The target is a GGDEF domain-containing protein from an unclassified Mesorhizobium.

Target sequence: MRAMEELVDQARKEGIGHQFMFIDLDHFKLVNDTGGHAAGDALLKRVAEAVHGVLGPQDMVARLGGDEFAVILKSGSAAGARIAARSIIDAIQGLDFTWEGRPHSIGASIGLAPINADCGAVDEIIARADAACYVAKAAGRGCVSMAPETDAKDDRVEIETPTPLAAAS

Starting binder: QDNIRLSPENRRPFRFFLEYFRRRYSEVVAEVEDEDPETGRVFIRIIARDEDGRPYPFFILTYR

Co-folded model of the target and the binder:
């Protein structure tokens, strides 16, 4: 459709980039297994509120799946997006959630991908952020990873992506 | 359905997510479930159905 083209056009006009954030909750299945779907549903709403509380009022949080969320983030830099992602991870990990007298804790792994003119379609942006999220999970969960740029992504440099380097903040 | 009124700044991200659901599901209905009148914060329920009619609940949290 045209929704992504409109977001790209807005980013060009405003001179700022948008970032797509894919959030996957760590260990969410256990919450459903121990507290039932009602506990899981309550936790998902608490998570969405915690995520939105870290973000500005202009940012939107969407649940895309059972334990998956997405954010379209207005950010002036990749470093700013990483900072937001870290704050979100910390907010989720710090949730004090109790259901029927039982505490539950979860974590989050986040993938980021830029929204720019090189993106083909909605599904492509999401797939890139999802792949970055998978890298975060493989790296030990509870962290954020950035999708590589689409063109000339350091193929000739032979440097592995230095993310997630905290020094980049 | 998608008759929810949002500010210009939020209409584009909202359409982005509706496009996501519509590419994966046969029917997508969005409706406001809850709104905080003091802040304008709105919880939008999304009911997406596959071609067999099976419903999948989603949501969006935003401001008008």
């Amino acid at each position: 459709m045209r929704a992504m083209e409109e977001l790209v056009d807005q980013a060009r006009k405003e001179g700022i980039g948008h970032q797509f954030m894919f959030i996957d909750l760590d260990h969410f299945k256990l919450v459903n297994d121990t507290g039932g779907h009602a506990a899981g549903d309550a936790l998902l709403k608490r998570v969405a509120e915690a995520v939105h509380g870290v973000l500005g009022p202009q940012d939107m949080v969407a649940r895309l799946g059972g334990d998956e969320f997405a954010v379209i983030l207005k950010s002036g830099s990749a470093a700013g997006a990483r900072i937001a992602a870290r704050s979100i991870i910390d907010a989720i990990q710090g949730l004090d959630f109790t259901w029927e007298g039982r505490p539950h804790s979860i974590g989050a792994s986040i993938g980021l991908a830029p929204i720019n003119a090189d993106c083909g379609a909605v599904d492509e942006i999401i797939a890139r952020a999802d792949a970055a999220c998978y890298v975060a999970k493989a790296a030990g969960r509870g962290c954020v990873s950035m999708a590589p740029e689409t063109d000339a992504k350091d193929d000739r440099v032979e440097i592995e992506t230095p993310t997630p380097l905290a020094a980049a903040s | 359905q998608d008759n929810i009124r949002l500010s210009p700044e939020n209409r584009r991200p909202f359409r982005f997510f509706l496009e996501y659901f519509r590419r994966r599901y046969s029917e997508v209905v969005a409706e406001v479930e809850d709104e905080d009148p003091e802040t304008g914060r709105v919880f939008i329920r999304i009911i997406a159905r596959d071609e067999d009619g099976r419903p999948y609940p989603f949501f969006i949290l935003t401001y008008r």

All structures and outcomes here are computed predictions, and none has been confirmed by experiment.

## Candidate 1: F59E and T62S

F59E and T62S, both in the binder's third strand, left a much weaker predicted binder than the parent, here the starting design. F59 had rested against target A48, R63 and F69. Glutamate kept the backbone pairing with target R63 and added a salt bridge to it, but lost the packing, while S62 still touched target M60. A charge in a partly nonpolar site may have been the cost, though the pair did not isolate it.

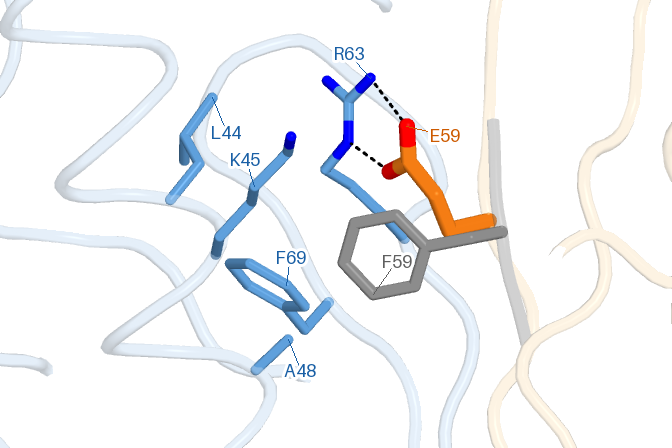
F59E near target A48, R63 and F69, with the old side chain gray, the new one orange and target residues blue. Dashes in these pictures mark polar contacts in a single prediction; a bond that most other predictions lack is treated as absent in the text.

## Candidate 2: E19R and R23G

E19R and R23G, in the binder's helix, produced far weaker predicted binding. R19 left target V122 for M4 and R2, the latter a like charge. G23 gave up the salt bridge to target D123, and glycine also tends to loosen a helix. Either could have hurt.

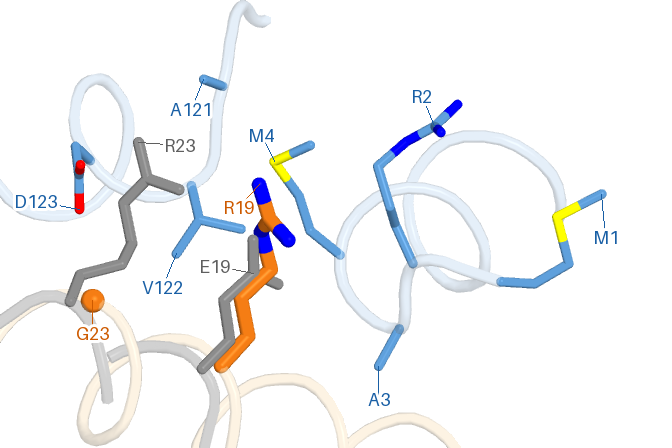
E19R and R23G with target R2, M4, V122 and D123.

## Candidate 3: P13K

With P13K in the helix, the binder was predicted to outperform the parent, and it became the new parent. Proline had touched target L7 and M60. Lysine lay along target Q58, M60 and I72 and hydrogen-bonded to the Q58 backbone. It probably suited this spot because its aliphatic stem could cover nonpolar surface while its amine reached a carbonyl.

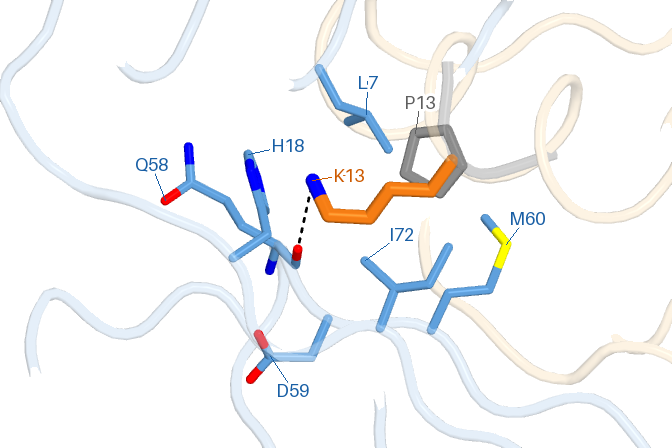
P13K among target L7, Q58, M60 and I72.

## Candidate 4: P57Q

In predicted binding, P57Q put the binder on par with the parent, and it was not kept. This third-strand proline had made a backbone hydrogen bond to target R63, which glutamine only grazed. Binder F16 meanwhile picked up target I125, perhaps offsetting the loss.

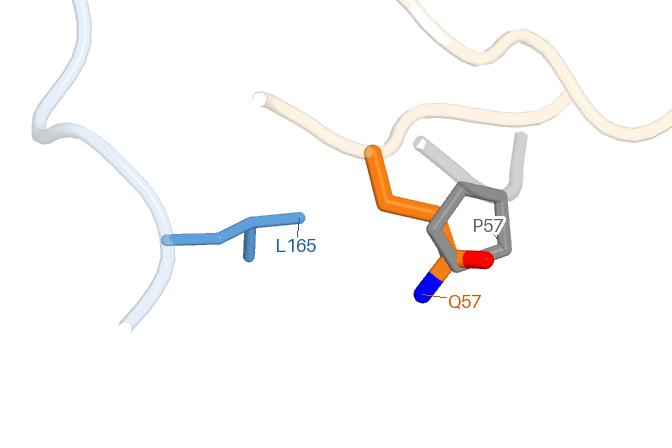
P57Q beside target L165.

## Candidate 5: F17V and E19Y

The helix substitutions F17V and E19Y left the binder much weaker in the prediction. F17 had spanned target F20, M60, A62, L64, A70 and I72, whereas valine reached only A62. Y19 stayed on target V122 and traded a hydrogen bond to the A3 backbone for one to R2. The underfilled hydrophobic site was the likelier culprit.

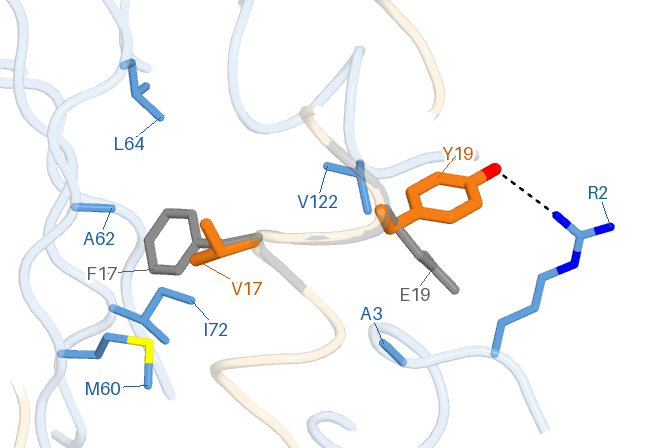
F17V and E19Y with target R2, A62, I72 and V122.

## Candidate 6: E9D and K13L

E9D and K13L, early in the helix, produced far weaker computed binding. The shorter D9 lost glutamate's hydrogen bond to target Q10 and salt bridge to K74. L13 still packed against target M60 and I72 but could not bond to the Q58 backbone. Both positions shed polar contacts, so the blame could not be assigned.

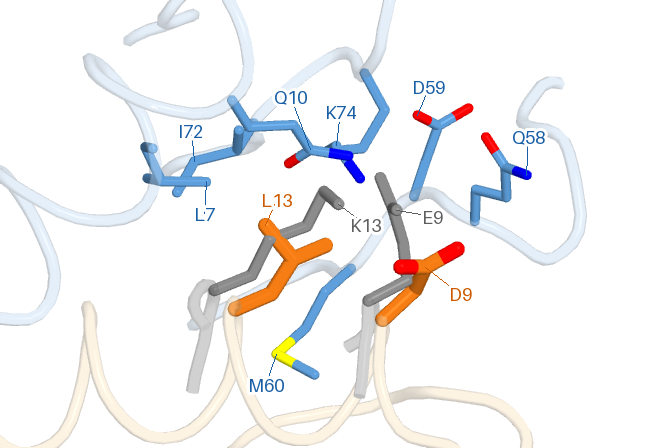
K13L and E9D with target Q10, Q58, M60 and K74.

## Candidate 7: N10E

With N10E in the helix, the binder fell far short of the parent in the prediction. Asparagine had hydrogen-bonded to the backbone of target P57, while glutamate, which cannot donate to a carbonyl, found no lasting partner. The bonds from binder E9 to target Q10 and binder K13 to target Q58 also went, suggesting that N10 positioned this end of the helix.

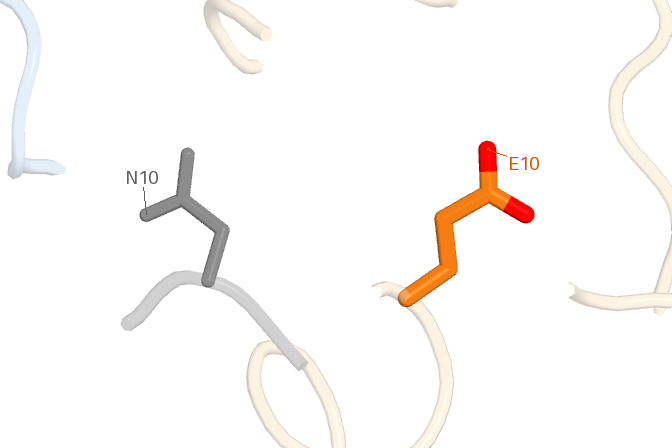
N10E, with the old binder laid onto the new pose and no target residue near enough to draw.

## Candidate 8: F16Y and F17M

F16Y and F17M made the modelled binder far inferior to the parent. In mid-helix, Y16 kept phenylalanine's contacts with target L7, F20, I72 and V122 and added A3, M4 and I115, but M17 held only A62 and I72 of its former site. Losing the ring at 17 or bringing a hydroxyl into nonpolar surroundings at 16 could each have been responsible.

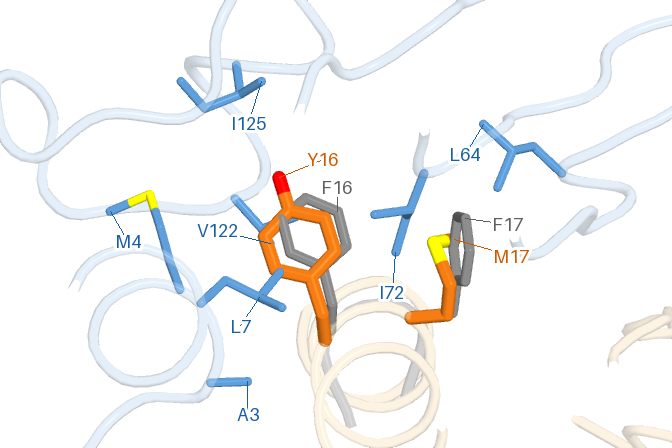
F16Y and F17M with target M4, L7, I72 and V122.

## Candidate 9: N10P

N10P left a far weaker predicted binder, with no reliable placement on the target and so no new contacts to read. Like glutamate, proline could not replace asparagine's hydrogen bond to the target P57 backbone, and it may also have distorted the helix.

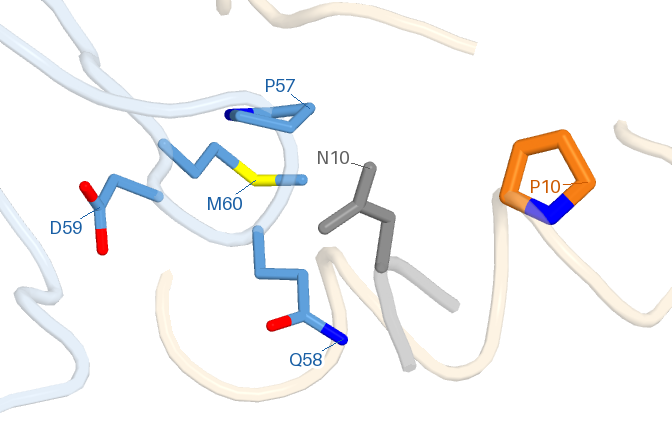
N10P laid onto the earlier design's pose, beside target P57, Q58 and M60.

## Candidate 10: E9S and R12A

E9S and R12A produced tighter predicted binding, and both were carried forward. In the helix, S9 gave up glutamate's bonds to target Q10 and K74 but also escaped the like charge of target E14. A12 lost arginine's bond to target Q10 and sat against E6 and L7. Binder P8 now bonded to target Q10 through its backbone, N10 touched target Q58, and T62 gained a backbone bond to target H52. Smaller side chains may have let the helix settle closer. The dispensable salt bridge also made K13L the likelier problem in candidate 6.

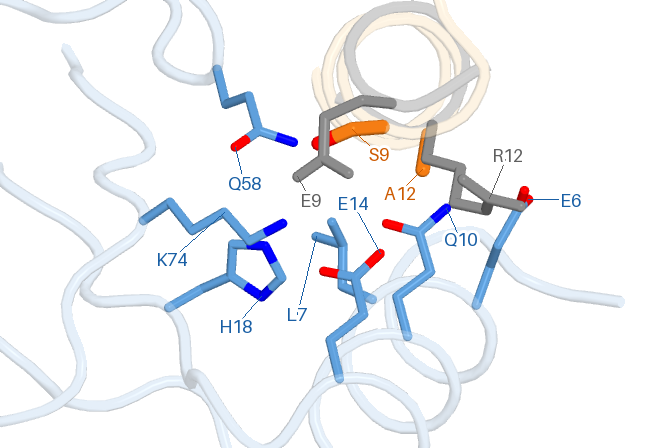
E9S and R12A with target E6, L7, Q10, E14 and K74.

## Candidate 11: T62S

With T62S alone, the binder was predicted to match the parent, which stayed. Near the end of the third strand, serine kept the contact with target M60 but lost the hydrogen bonds to H52 and the D59 backbone, while binder R41 took up target H52. This tolerance pointed to F59E as the trouble in candidate 1, albeit on a different parent.

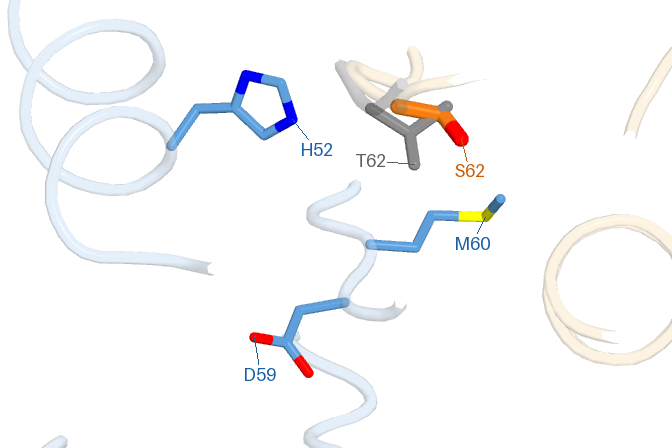
T62S with target H52, D59 and M60.

## Candidate 12: F14Y and F59Q

F14Y and F59Q put predicted binding level with the parent's and were not kept. In the helix, Y14 touched target M60 as phenylalanine had. In the strand, Q59 lost the packing against target A48, R63 and F69 but kept the backbone pairing with R63. Unless Y14 compensated, the ring at 59 was dispensable, and glutamate had probably suffered for its charge.

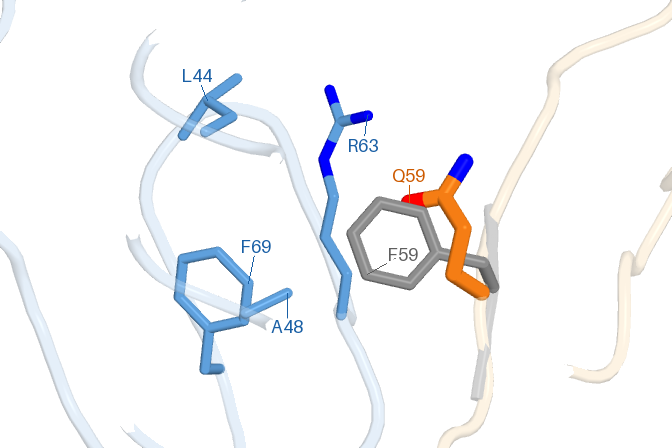
F59Q beside target A48, R63 and F69.

## Candidate 13: T62A

T62A left an equally good binder in the prediction, so the parent stood. Like serine, alanine touched target M60 without the bonds to H52 and D59, and binder R41 again engaged target H52. This strand position evidently needed no hydroxyl.

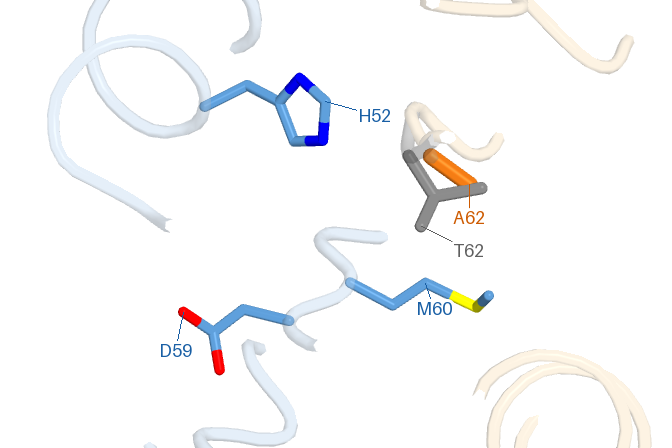
T62A with target H52, D59 and M60.

## Candidate 14: F16E

F16E produced far weaker predicted binding and no dependable model of the complex. From the helix, F16 had nestled among target M4, L7, F20, I72, V122 and I126. Burying a carboxylate there would mean stripping its water with little in return, the likely reason.

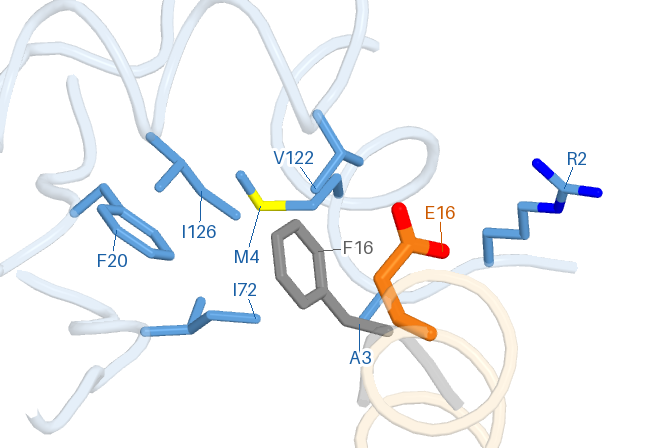
F16E among target M4, F20, I72, V122 and I126.

## Candidate 15: F17V

With F17V alone, the binder was predicted to underperform the parent. Valine again reached only target A62 in the broad site the ring had filled. Along the helix, binder N10, F14 and E19 lost contacts with target Q58, M60 and A3 respectively, so F17 seemed to help seat its neighbors too.

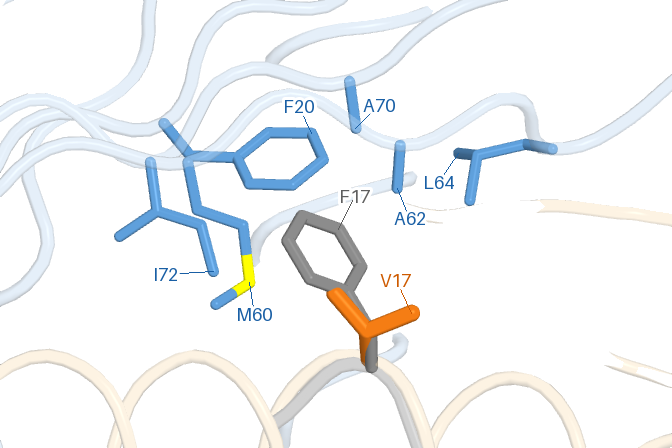
F17V with target F20, M60, A62, L64, A70 and I72.

## Candidate 16: L6W and F16L

L6W and F16L made the binder inferior to the parent in predicted binding. W6, in the loop before the helix, packed against target M60, which leucine had only brushed. L16 held target M4, I72 and V122 and added A3, but lost L7, F20 and I126. Leucine probably underfilled the pocket, though the tryptophan's share was unknown.

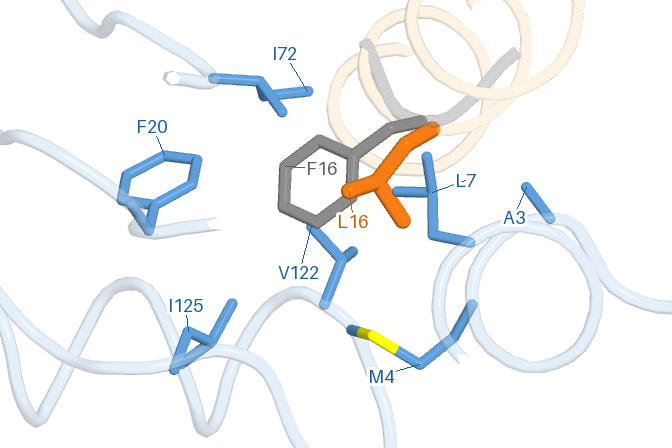
F16L among target M4, L7, F20, I72 and V122.

## Candidate 17: K13F and F59I

K13F in the helix and F59I in the third strand left a much weaker predicted binder that could not be placed with confidence. Phenylalanine could not make lysine's bond to the target Q58 backbone, and isoleucine replaced the ring that had lain on target A48, R63 and F69. Earlier results made position 13 more suspect, but no contacts were available to check.

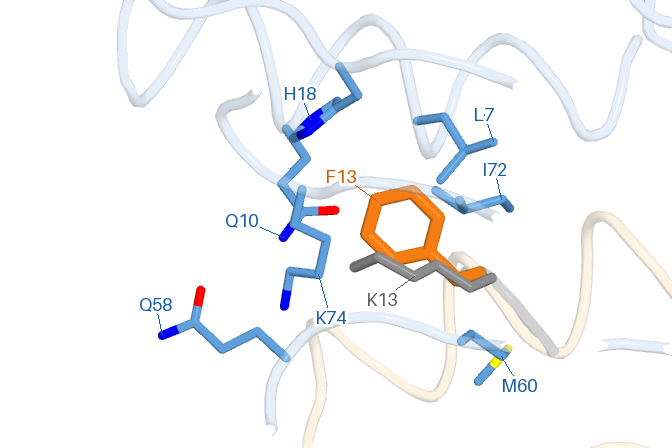
K13F near target Q58, M60 and I72.

## Candidate 18: R11M and Y63N

R11M and Y63N produced tighter predicted binding, and this candidate became the parent. Helix position 11 had no persistent target contact before or after. At the end of the third strand, N63 kept target P57 but released H52 and G56. Elsewhere, binder Y20 gained a hydrogen bond to the target L64 backbone and packing on I159, and binder I47 met L165 in the target's tail. The local contacts did not explain the gain, and neither substitution could be credited alone.

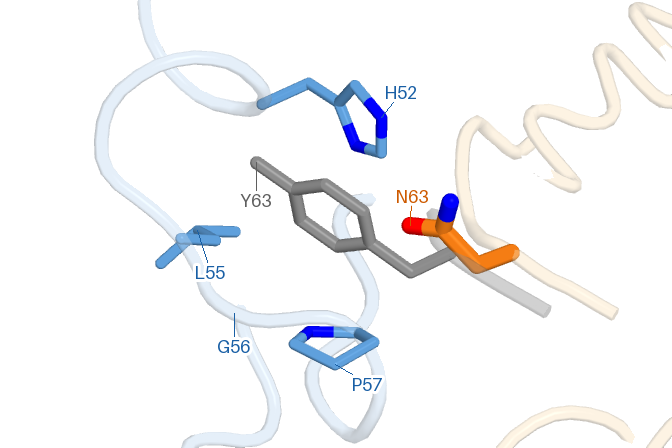
Y63N with target H52, G56 and P57.

## Candidate 19: R15K

With R15K in the helix, the binder matched the parent in the prediction, and arginine was retained. Lysine preserved the salt bridge to target E6, so either positive side chain appeared to serve.

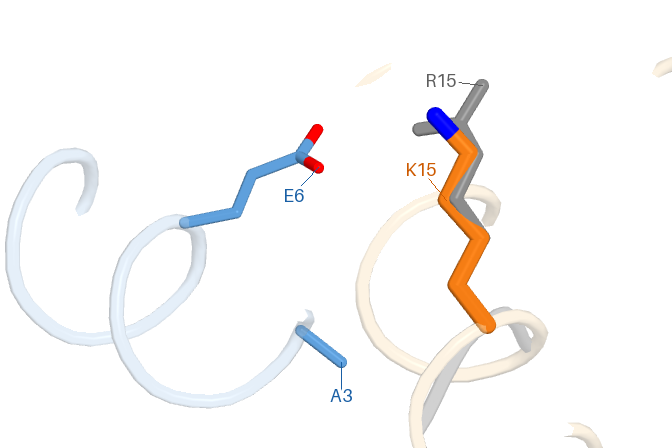
R15K with target A3 and E6.

## The best design and what the target wants

The best design was candidate 18, which carried E9S, R11M, R12A, P13K and Y63N. It was predicted to bind far better than the starting design, with a confidently modelled interface.

Final binder: QDNIRLSPSNMAKFRFFLEYFRRRYSEVVAEVEDEDPETGRVFIRIIARDEDGRPYPFFILTNR

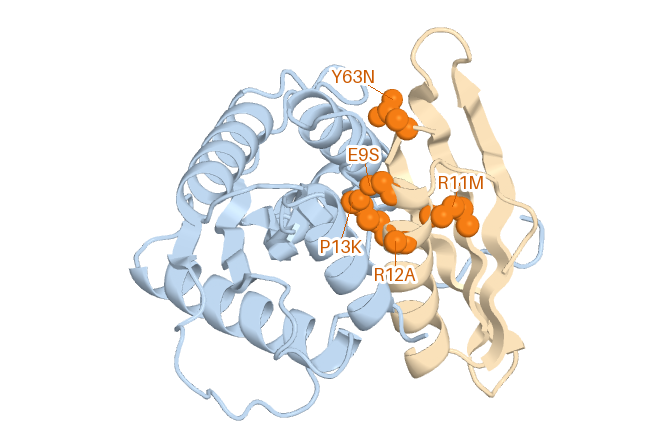
The final complex, target pale blue and binder pale orange, with side chains that differ from the start as orange spheres.

The predictions favored phenylalanines at binder positions 16 and 17, filling the hydrophobic surface around target L7, F20, M60, A62, I72 and V122. Beside them, they favored hydrogen-bond donors for the target's P57 and Q58 backbone, asparagine at 10 and lysine at 13, with small residues at 9 and 12, tested only together. Salt bridges from binder 15 to target E6 and binder 23 to target D123 persisted at the edges.

The third strand paired through the backbone of binder 59 and 61 with target R63 and V61, and its side chains were more forgiving: glutamine was tolerated at 57 and 59, and serine or alanine at 62. The predictions argued against a charge at 16, a smaller side chain at 17, and glutamate or proline at 10. Less certainly, since these came in pairs, they also disfavored tyrosine or leucine at 16, a purely hydrophobic residue at 13, an acid at 59, and arginine at 19 with glycine at 23.